# Fitting an antibody Fv to a DUF2384 protein, one mutant at a time

The surface covered by this binder was a patch of helices and adjoining loops on a DUF2384 domain-containing protein from Verrucomicrobiales. It combined a short loop between two helices in the middle of the chain with a stretch near the C-terminus and one residue nearer the N-terminus.

Target sequence: MNKVREGLSFDEFHAMQEIPGVTEEKMGALLGMSRATLHRRKNTGFLDRAESDRLVRYARVFRTVRDFHRNQETAARWLNSPEMAFNYENPLDYADTEIGAREVEALIWRIENGVPN

The starting antibody Fv: VH: EVQLQESGPSLVKPSQTLSLTCSVTGDRVSSRFWSWIRKFPGNKLEYMGYIEFKGDTYYHPSLKSRISITRDTSKNQYYLQLNSVTTEDTATYYCARDKMAYWGQGTSVTVSS VL: DIVLTQSPATLSVTPGDSVSLSCRASQSVSNSLHWYQQKSHESPRLLIKYAKYRESGIPSRFSGSGSGTDFTLSINSVETEDFGMYFCQQSSADPDTFGGGTKLEIK

Binder residues carry the prefix HC (heavy chain) or LC (light chain), and numbered residues without a prefix belong to the target. Numbering is sequential along each chain and follows no antibody scheme. All structures, and all gains or losses in binding, were computed rather than measured. Each mutant was built from and compared with the reference, meaning the best design up to that point.

## 1. HC Ser31→Asn + LC Ser92→Leu

This pair ranked better than the starting design and became the reference. The starting Fv could not be placed reliably on the target, but the mutant could. HC Asn31, in CDR-H1, lay against Glu112 and hydrogen-bonded to its backbone. LC Leu92, in CDR-L3, rested on Gln72 and made backbone-to-backbone hydrogen bonds with Gln72 and Glu73. Such bonds do not require leucine, though its side chain may have steadied the loop. Neither replacement can take the credit alone.

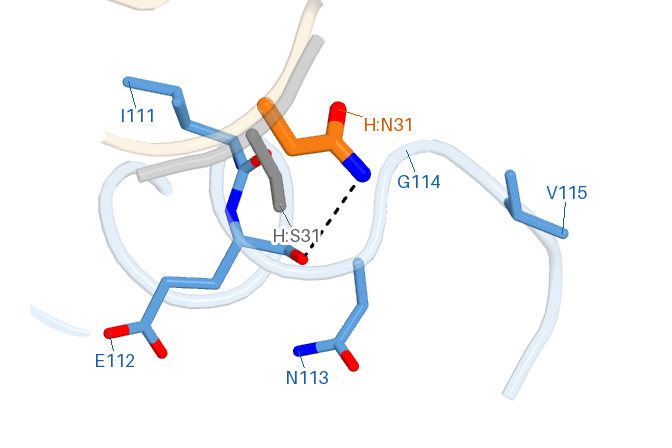
HC Ser31→Asn beside Glu112, Asn113 and Gly114, with the old side chain in gray, the new one in orange and target residues in blue. These views use one predicted model apiece and draw its polar contacts as dashes; the description keeps to bonds found in a majority of the models.

## 2. HC Lys99→Gln

Predicted affinity decreased sharply. In the reference, HC Lys99 of CDR-H3 leaned on Arg70 and hydrogen-bonded to its backbone, whereas the mutant had no dependable binding geometry. Lysine's long reach and charged tip suit backbone carbonyl oxygens, and the shorter, neutral glutamine was probably a weaker partner.

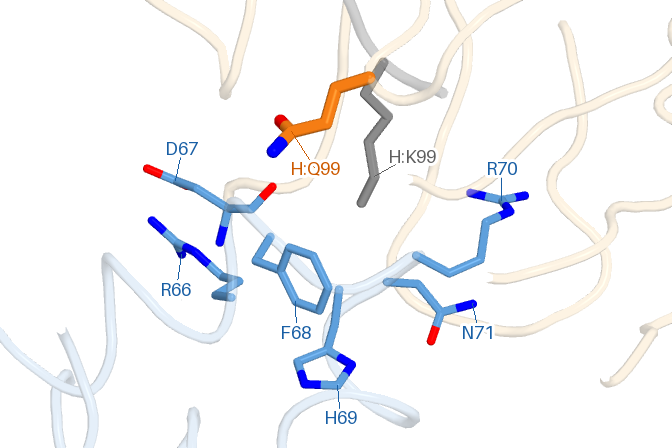
HC Lys99→Gln overlaid on the reference pose, with target residues Arg66 through Asn71.

## 3. HC Asp98→Gly

Glycine here was computed to be highly unfavorable. HC Asp98, also in CDR-H3, had sat against Arg70 and formed a salt bridge with it. Glycine removed the charge and would also make the loop more flexible. Either effect might explain why no convincing complex emerged.

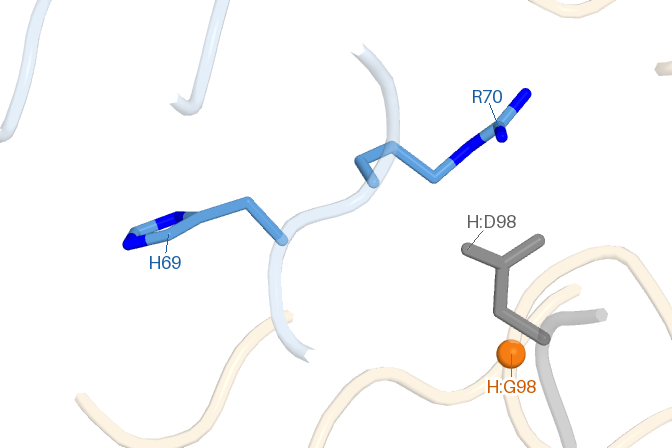
HC Asp98→Gly superimposed on the reference pose near His69 and Arg70.

## 4. LC Ser91→Thr

This mutant ranked worse and was dropped. LC Ser91 in CDR-L3 had shared a main-chain hydrogen bond with Gln72, and with threonine the Fv's placement became uncertain. Threonine keeps the hydroxyl but adds a methyl group close to the backbone, which may have disturbed the loop shape behind that bond.

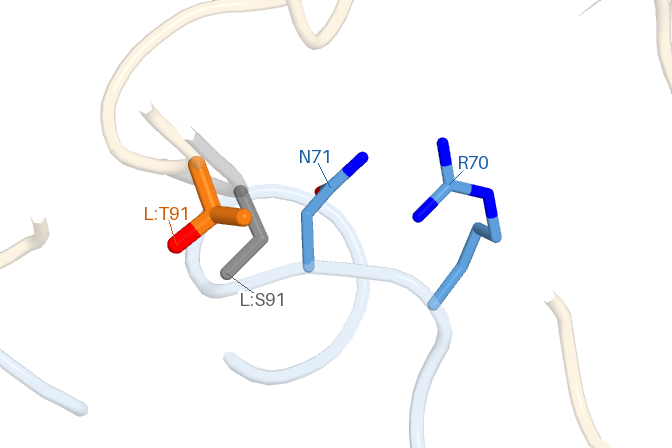
LC Ser91→Thr set onto the reference pose beside Arg70 and Asn71.

## 5. HC Asp98→Glu + LC Ser32→Asp

The double mutant was far inferior by the score and gave no trustworthy complex. Glutamate kept the charge that HC Asp98 had paired with Arg70, but its extra carbon could have misaligned the salt bridge. LC Ser32 in CDR-L1 had only grazed Gln72, and aspartate introduced a charge there. The two effects could not be separated.

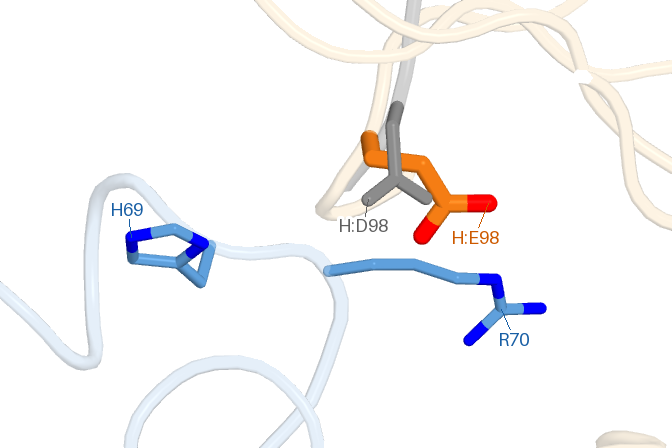
HC Asp98→Glu with target residues His69 and Arg70.

## 6. LC Ala93→Pro

Proline ranked far worse, leaving the binding mode unresolved. LC Ala93 had nestled against Glu73, right after the CDR-L3 residues that bonded to the target's backbone. Proline lacks an amide hydrogen and restricts both its own backbone and that of the preceding residue, so it plausibly distorted this pairing.

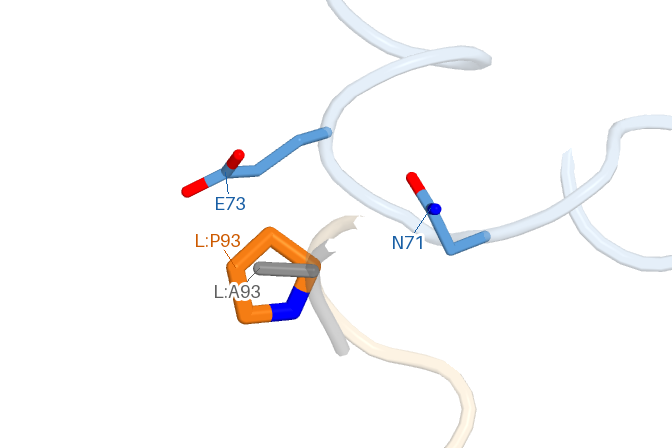
LC Ala93→Pro overlaid on the reference pose near Asn71 and Glu73.

## 7. LC Val29→Ile

Predicted affinity increased, and LC Ile29 was carried forward. Neither valine nor isoleucine at this CDR-L1 position made a persistent contact with the target, so the contacts do not explain the gain. Better packing within the light chain is one untested possibility.

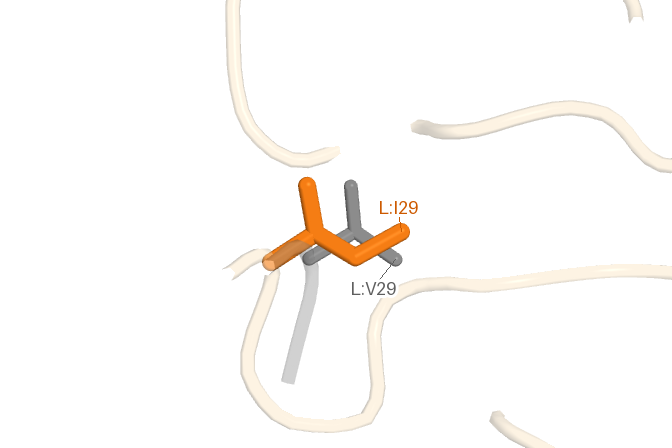
LC Val29→Ile, with no target residue near enough to be drawn.

## 8. HC Phe33→Trp

The ranking was essentially unchanged, so the reference kept phenylalanine. HC Phe33 in CDR-H1 lay across Phe68, His69 and Arg70. Tryptophan still met His69 and Arg70 but no longer Phe68. The site seemed to tolerate a larger aromatic ring in this background without profiting from it.

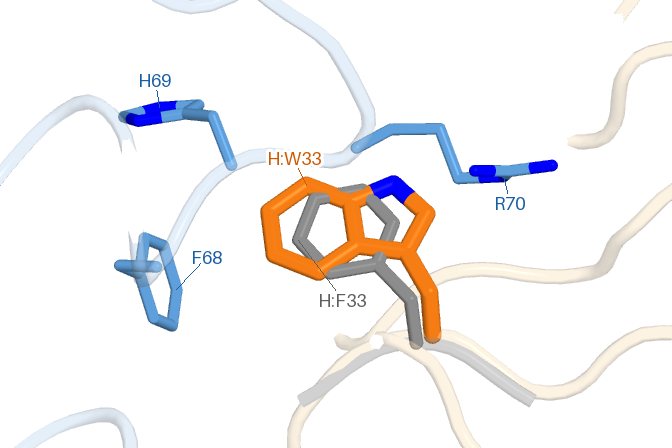
HC Phe33→Trp beside Phe68, His69 and Arg70.

## 9. HC Lys99→Asn + LC Ala93→Thr

Together these replacements were computed to be strongly unfavorable. In the current reference, HC Lys99 hydrogen-bonded to the backbone of Arg66, His69 and Arg70 and lay alongside Asp67, while LC Ala93 touched Glu73. The mutant found no reliable position. Asparagine may have been too short to reach those carbonyls, or branched threonine may have crowded CDR-L3.

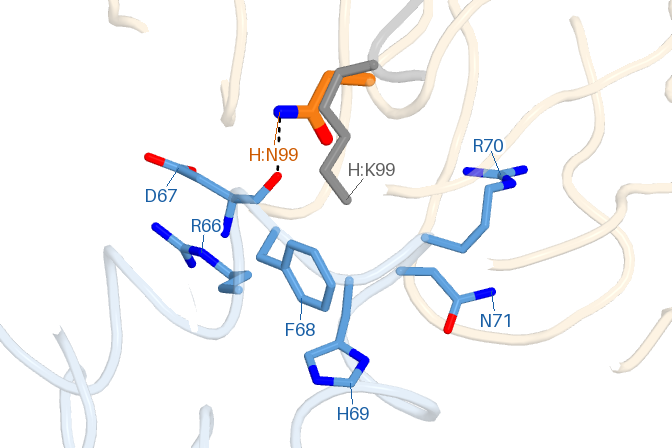
HC Lys99→Asn with the target segment from Arg66 to Asn71.

## 10. HC Asn31→Lys + LC Leu92→Arg

A large decrease in predicted affinity followed. HC Asn31 had been hydrogen-bonding to the backbone of Glu112 and Gly114, and LC Leu92 to that of Gln72 and Glu73. Both replacements put a positive charge near a target glutamate, yet no credible complex resulted. Local fit may have mattered more than opposite charges at one or both sites.

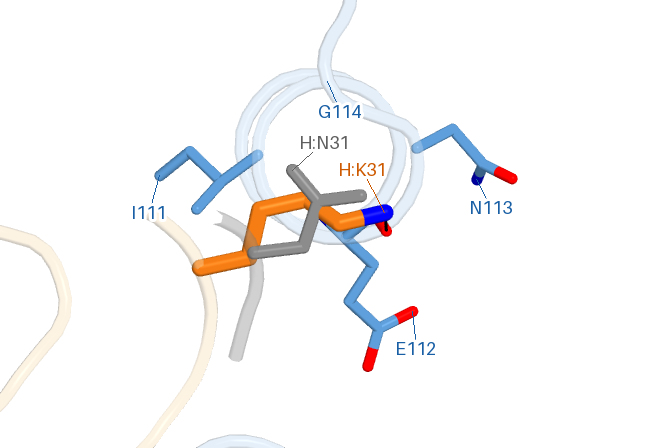
HC Asn31→Lys near Ile111, Glu112, Asn113 and Gly114.

## 11. LC Ala93→Pro

Tried now alongside LC Ile29, proline again ranked far worse. The reference still held LC Ala93 against Glu73, and the mutant again lacked a well-defined placement. The repeat supported the idea that this part of CDR-L3 could not accommodate proline's ring.

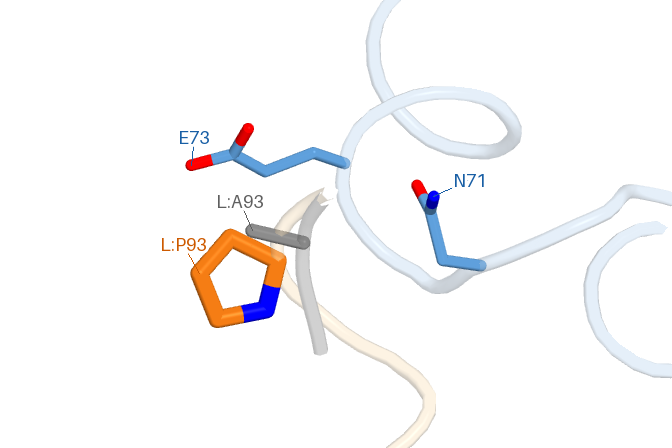
LC Ala93→Pro placed on the reference pose, with Asn71 and Glu73.

## 12. HC Ser35→Lys

By the score, this mutant was greatly inferior. HC Ser35 in CDR-H1 had made only glancing contact with Arg70, and with lysine the complex could not be modelled convincingly. A long, positive side chain might have crowded the site, repelled the arginine, or both.

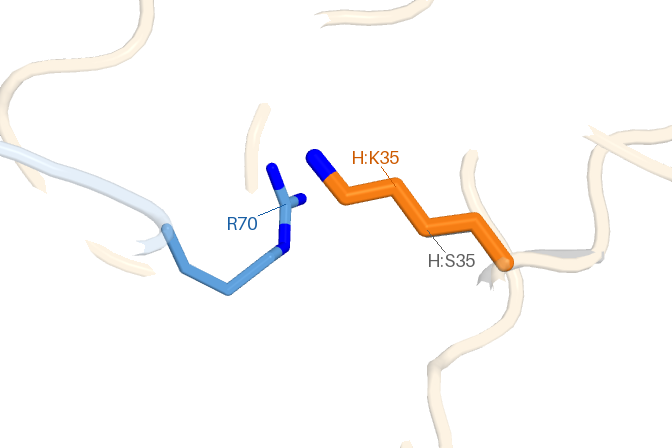
HC Ser35→Lys superimposed on the reference pose next to Arg70.

## 13. HC Arg32→Asn + LC Leu92→Ala

This combination ranked far worse, with no settled binding mode. HC Arg32 in CDR-H1 had lain against Glu112 in a salt bridge, which neutral asparagine cannot form. Alanine could in principle keep the backbone bonds of LC Leu92 but offers much less surface to Gln72. Either loss could have been responsible.

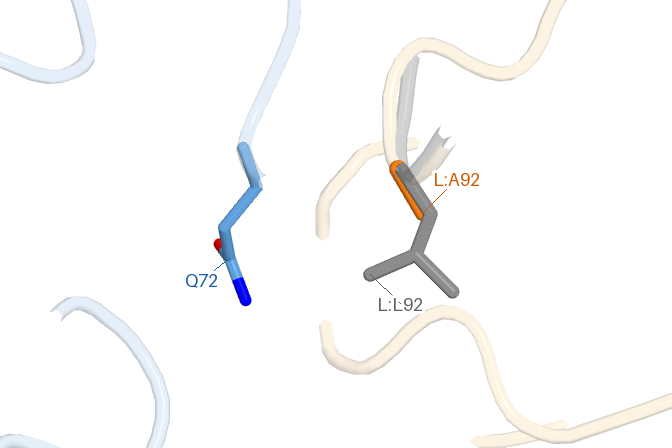
LC Leu92→Ala beside Gln72.

## 14. HC Lys99→Pro + LC Leu92→Ser

Predicted affinity decreased steeply, and the Fv's position became uncertain. Proline removed the amine with which HC Lys99 had reached the backbone of Arg66, His69 and Arg70, and it would also constrain CDR-H3. The LC replacement restored the starting serine, giving up leucine's contact with Gln72. How the damage divided between them is unknown.

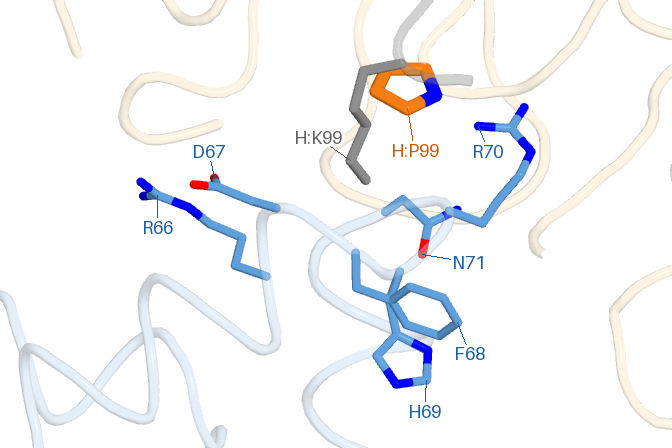
HC Lys99→Pro alongside target residues Arg66 through Asn71.

## 15. LC Asn31→Asp

Aspartate was computed to be favorable and joined the reference. LC Asn31 in CDR-L1 had hydrogen-bonded to Arg66, and LC Asp31 formed a salt bridge with it instead. The two side chains are nearly the same shape, so the gain likely came from adding a complementary charge where the geometry already fit.

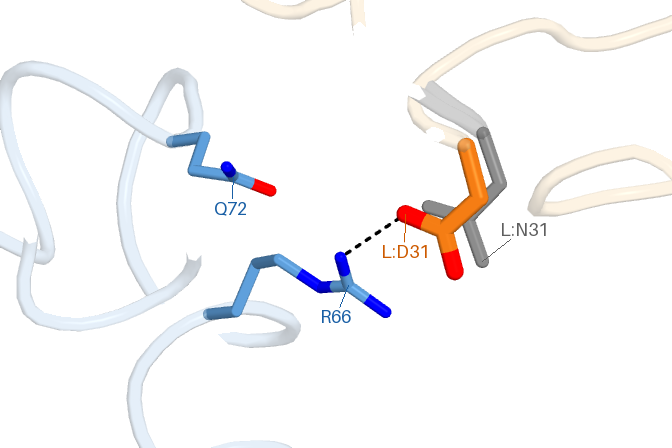
LC Asn31→Asp with Arg66 and Gln72.

## 16. HC Phe33→Trp

In the background containing LC Asp31, tryptophan ranked worse and was not kept. It preserved phenylalanine's contacts with Phe68, His69 and Arg70, reached Thr74, and added a hydrogen bond to the backbone of Phe68. Next door, however, HC Arg32 lost its salt bridge with Glu112. The bigger ring may have shifted CDR-H1 at a net cost, although its earlier neutral result suggests that this depended on context.

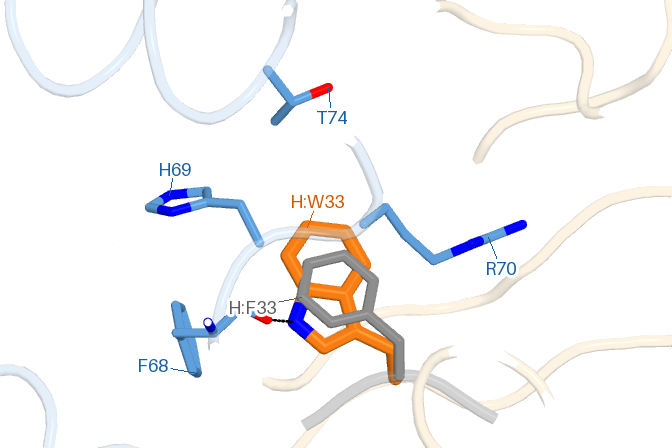
HC Phe33→Trp among Phe68, His69, Arg70 and Thr74.

## 17. HC Lys99→Gln

On the updated reference, glutamine was inferior by the score, though less severely than before. This time the complex remained interpretable. HC Gln99 kept the contact with Asp67 and the hydrogen bonds to the backbone of Arg66 and His69, but lacked lysine's bond to Arg70. LC Leu92 also lost its backbone bond with Gln72. Glutamine appeared to be only a partial substitute, and lysine stayed.

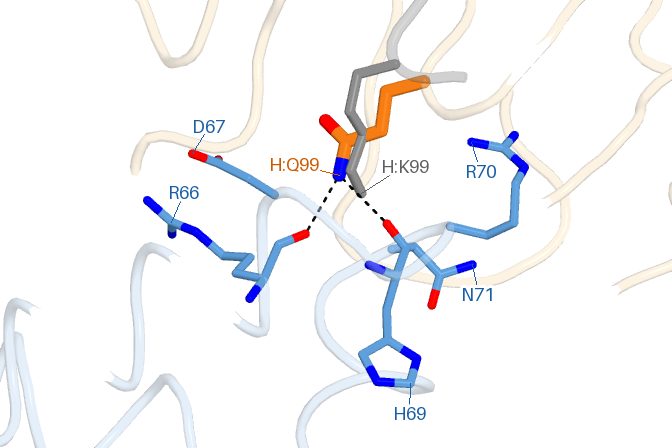
HC Lys99→Gln near Arg66, Asp67, His69 and Arg70.

## 18. LC Ser32→Asn

Predicted affinity increased, making this mutant the reference. LC Ser32 had by now formed a hydrogen bond with Gln72. LC Asn32 kept such a bond, settled against Gln72 and also hydrogen-bonded to Arg66. Its longer amide, able both to donate and to accept, seemed well suited to bridging the two. Aspartate had been tried here only with another replacement, so it offered no clean comparison.

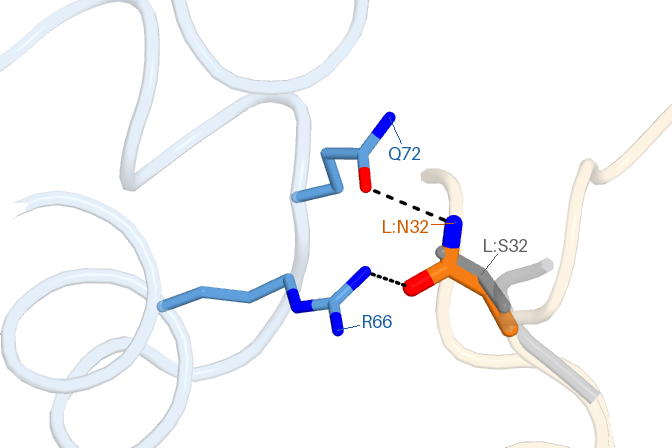
LC Ser32→Asn beside Arg66 and Gln72.

## The resulting design

The best design was mutant 18, which carried HC Ser31→Asn + LC Val29→Ile + LC Asn31→Asp + LC Ser32→Asn + LC Ser92→Leu. It ranked far better than the starting Fv, and its interface was predicted with confidence.

Final sequence: VH: EVQLQESGPSLVKPSQTLSLTCSVTGDRVSNRFWSWIRKFPGNKLEYMGYIEFKGDTYYHPSLKSRISITRDTSKNQYYLQLNSVTTEDTATYYCARDKMAYWGQGTSVTVSS VL: DIVLTQSPATLSVTPGDSVSLSCRASQSISDNLHWYQQKSHESPRLLIKYAKYRESGIPSRFSGSGSGTDFTLSINSVETEDFGMYFCQQSLADPDTFGGGTKLEIK

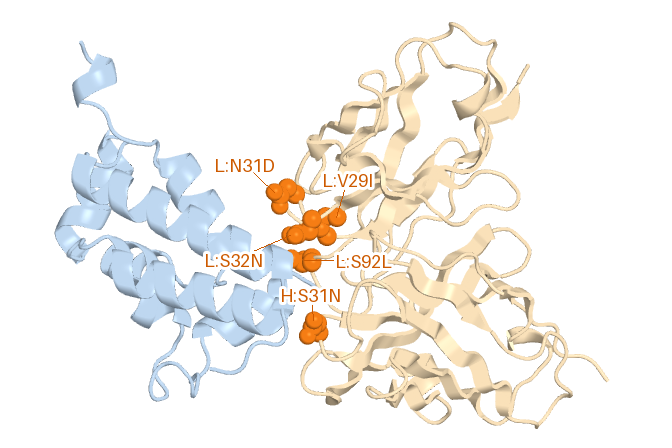
The whole final complex, with the target in pale blue, the binder in pale orange and side chains that differ from the start as orange spheres.

## What this target wants from a binder

The predictions favored a binder centered on the segment from Arg66 to Glu73, engaging its backbone as well as its side chains. Long, positive HC Lys99 bonded to that backbone and outranked glutamine in both backgrounds. LC Ser91 and LC Leu92 paired with the backbone at Gln72 and Glu73, with small LC Ala93 alongside.

The target's arginines were best met with acidic or polar partners. Arg66 was served by LC Asp31 and the amide of LC Asn32. Arg70 formed a salt bridge with LC Asp96 in the final model and lay against HC Phe33, HC Tyr47 and HC Tyr50. HC Asp98 was strongly preferred to glycine, although its earlier salt bridge to Arg70 was not among the final contacts.

Near the C-terminus, the favored design offered an amide, HC Asn31, to the backbone of Gly114 and a positive charge, HC Arg32, to Glu112, though neither was tested alone. Away from the target, LC Ile29 was preferred to valine.

The predictions argued against proline at LC 93, threonine at LC 91, lysine at HC 35 and shorter, neutral residues at HC 99, and they gave no reason to enlarge HC Phe33. At the interface, they most clearly favored modest replacements that built on an existing polar contact.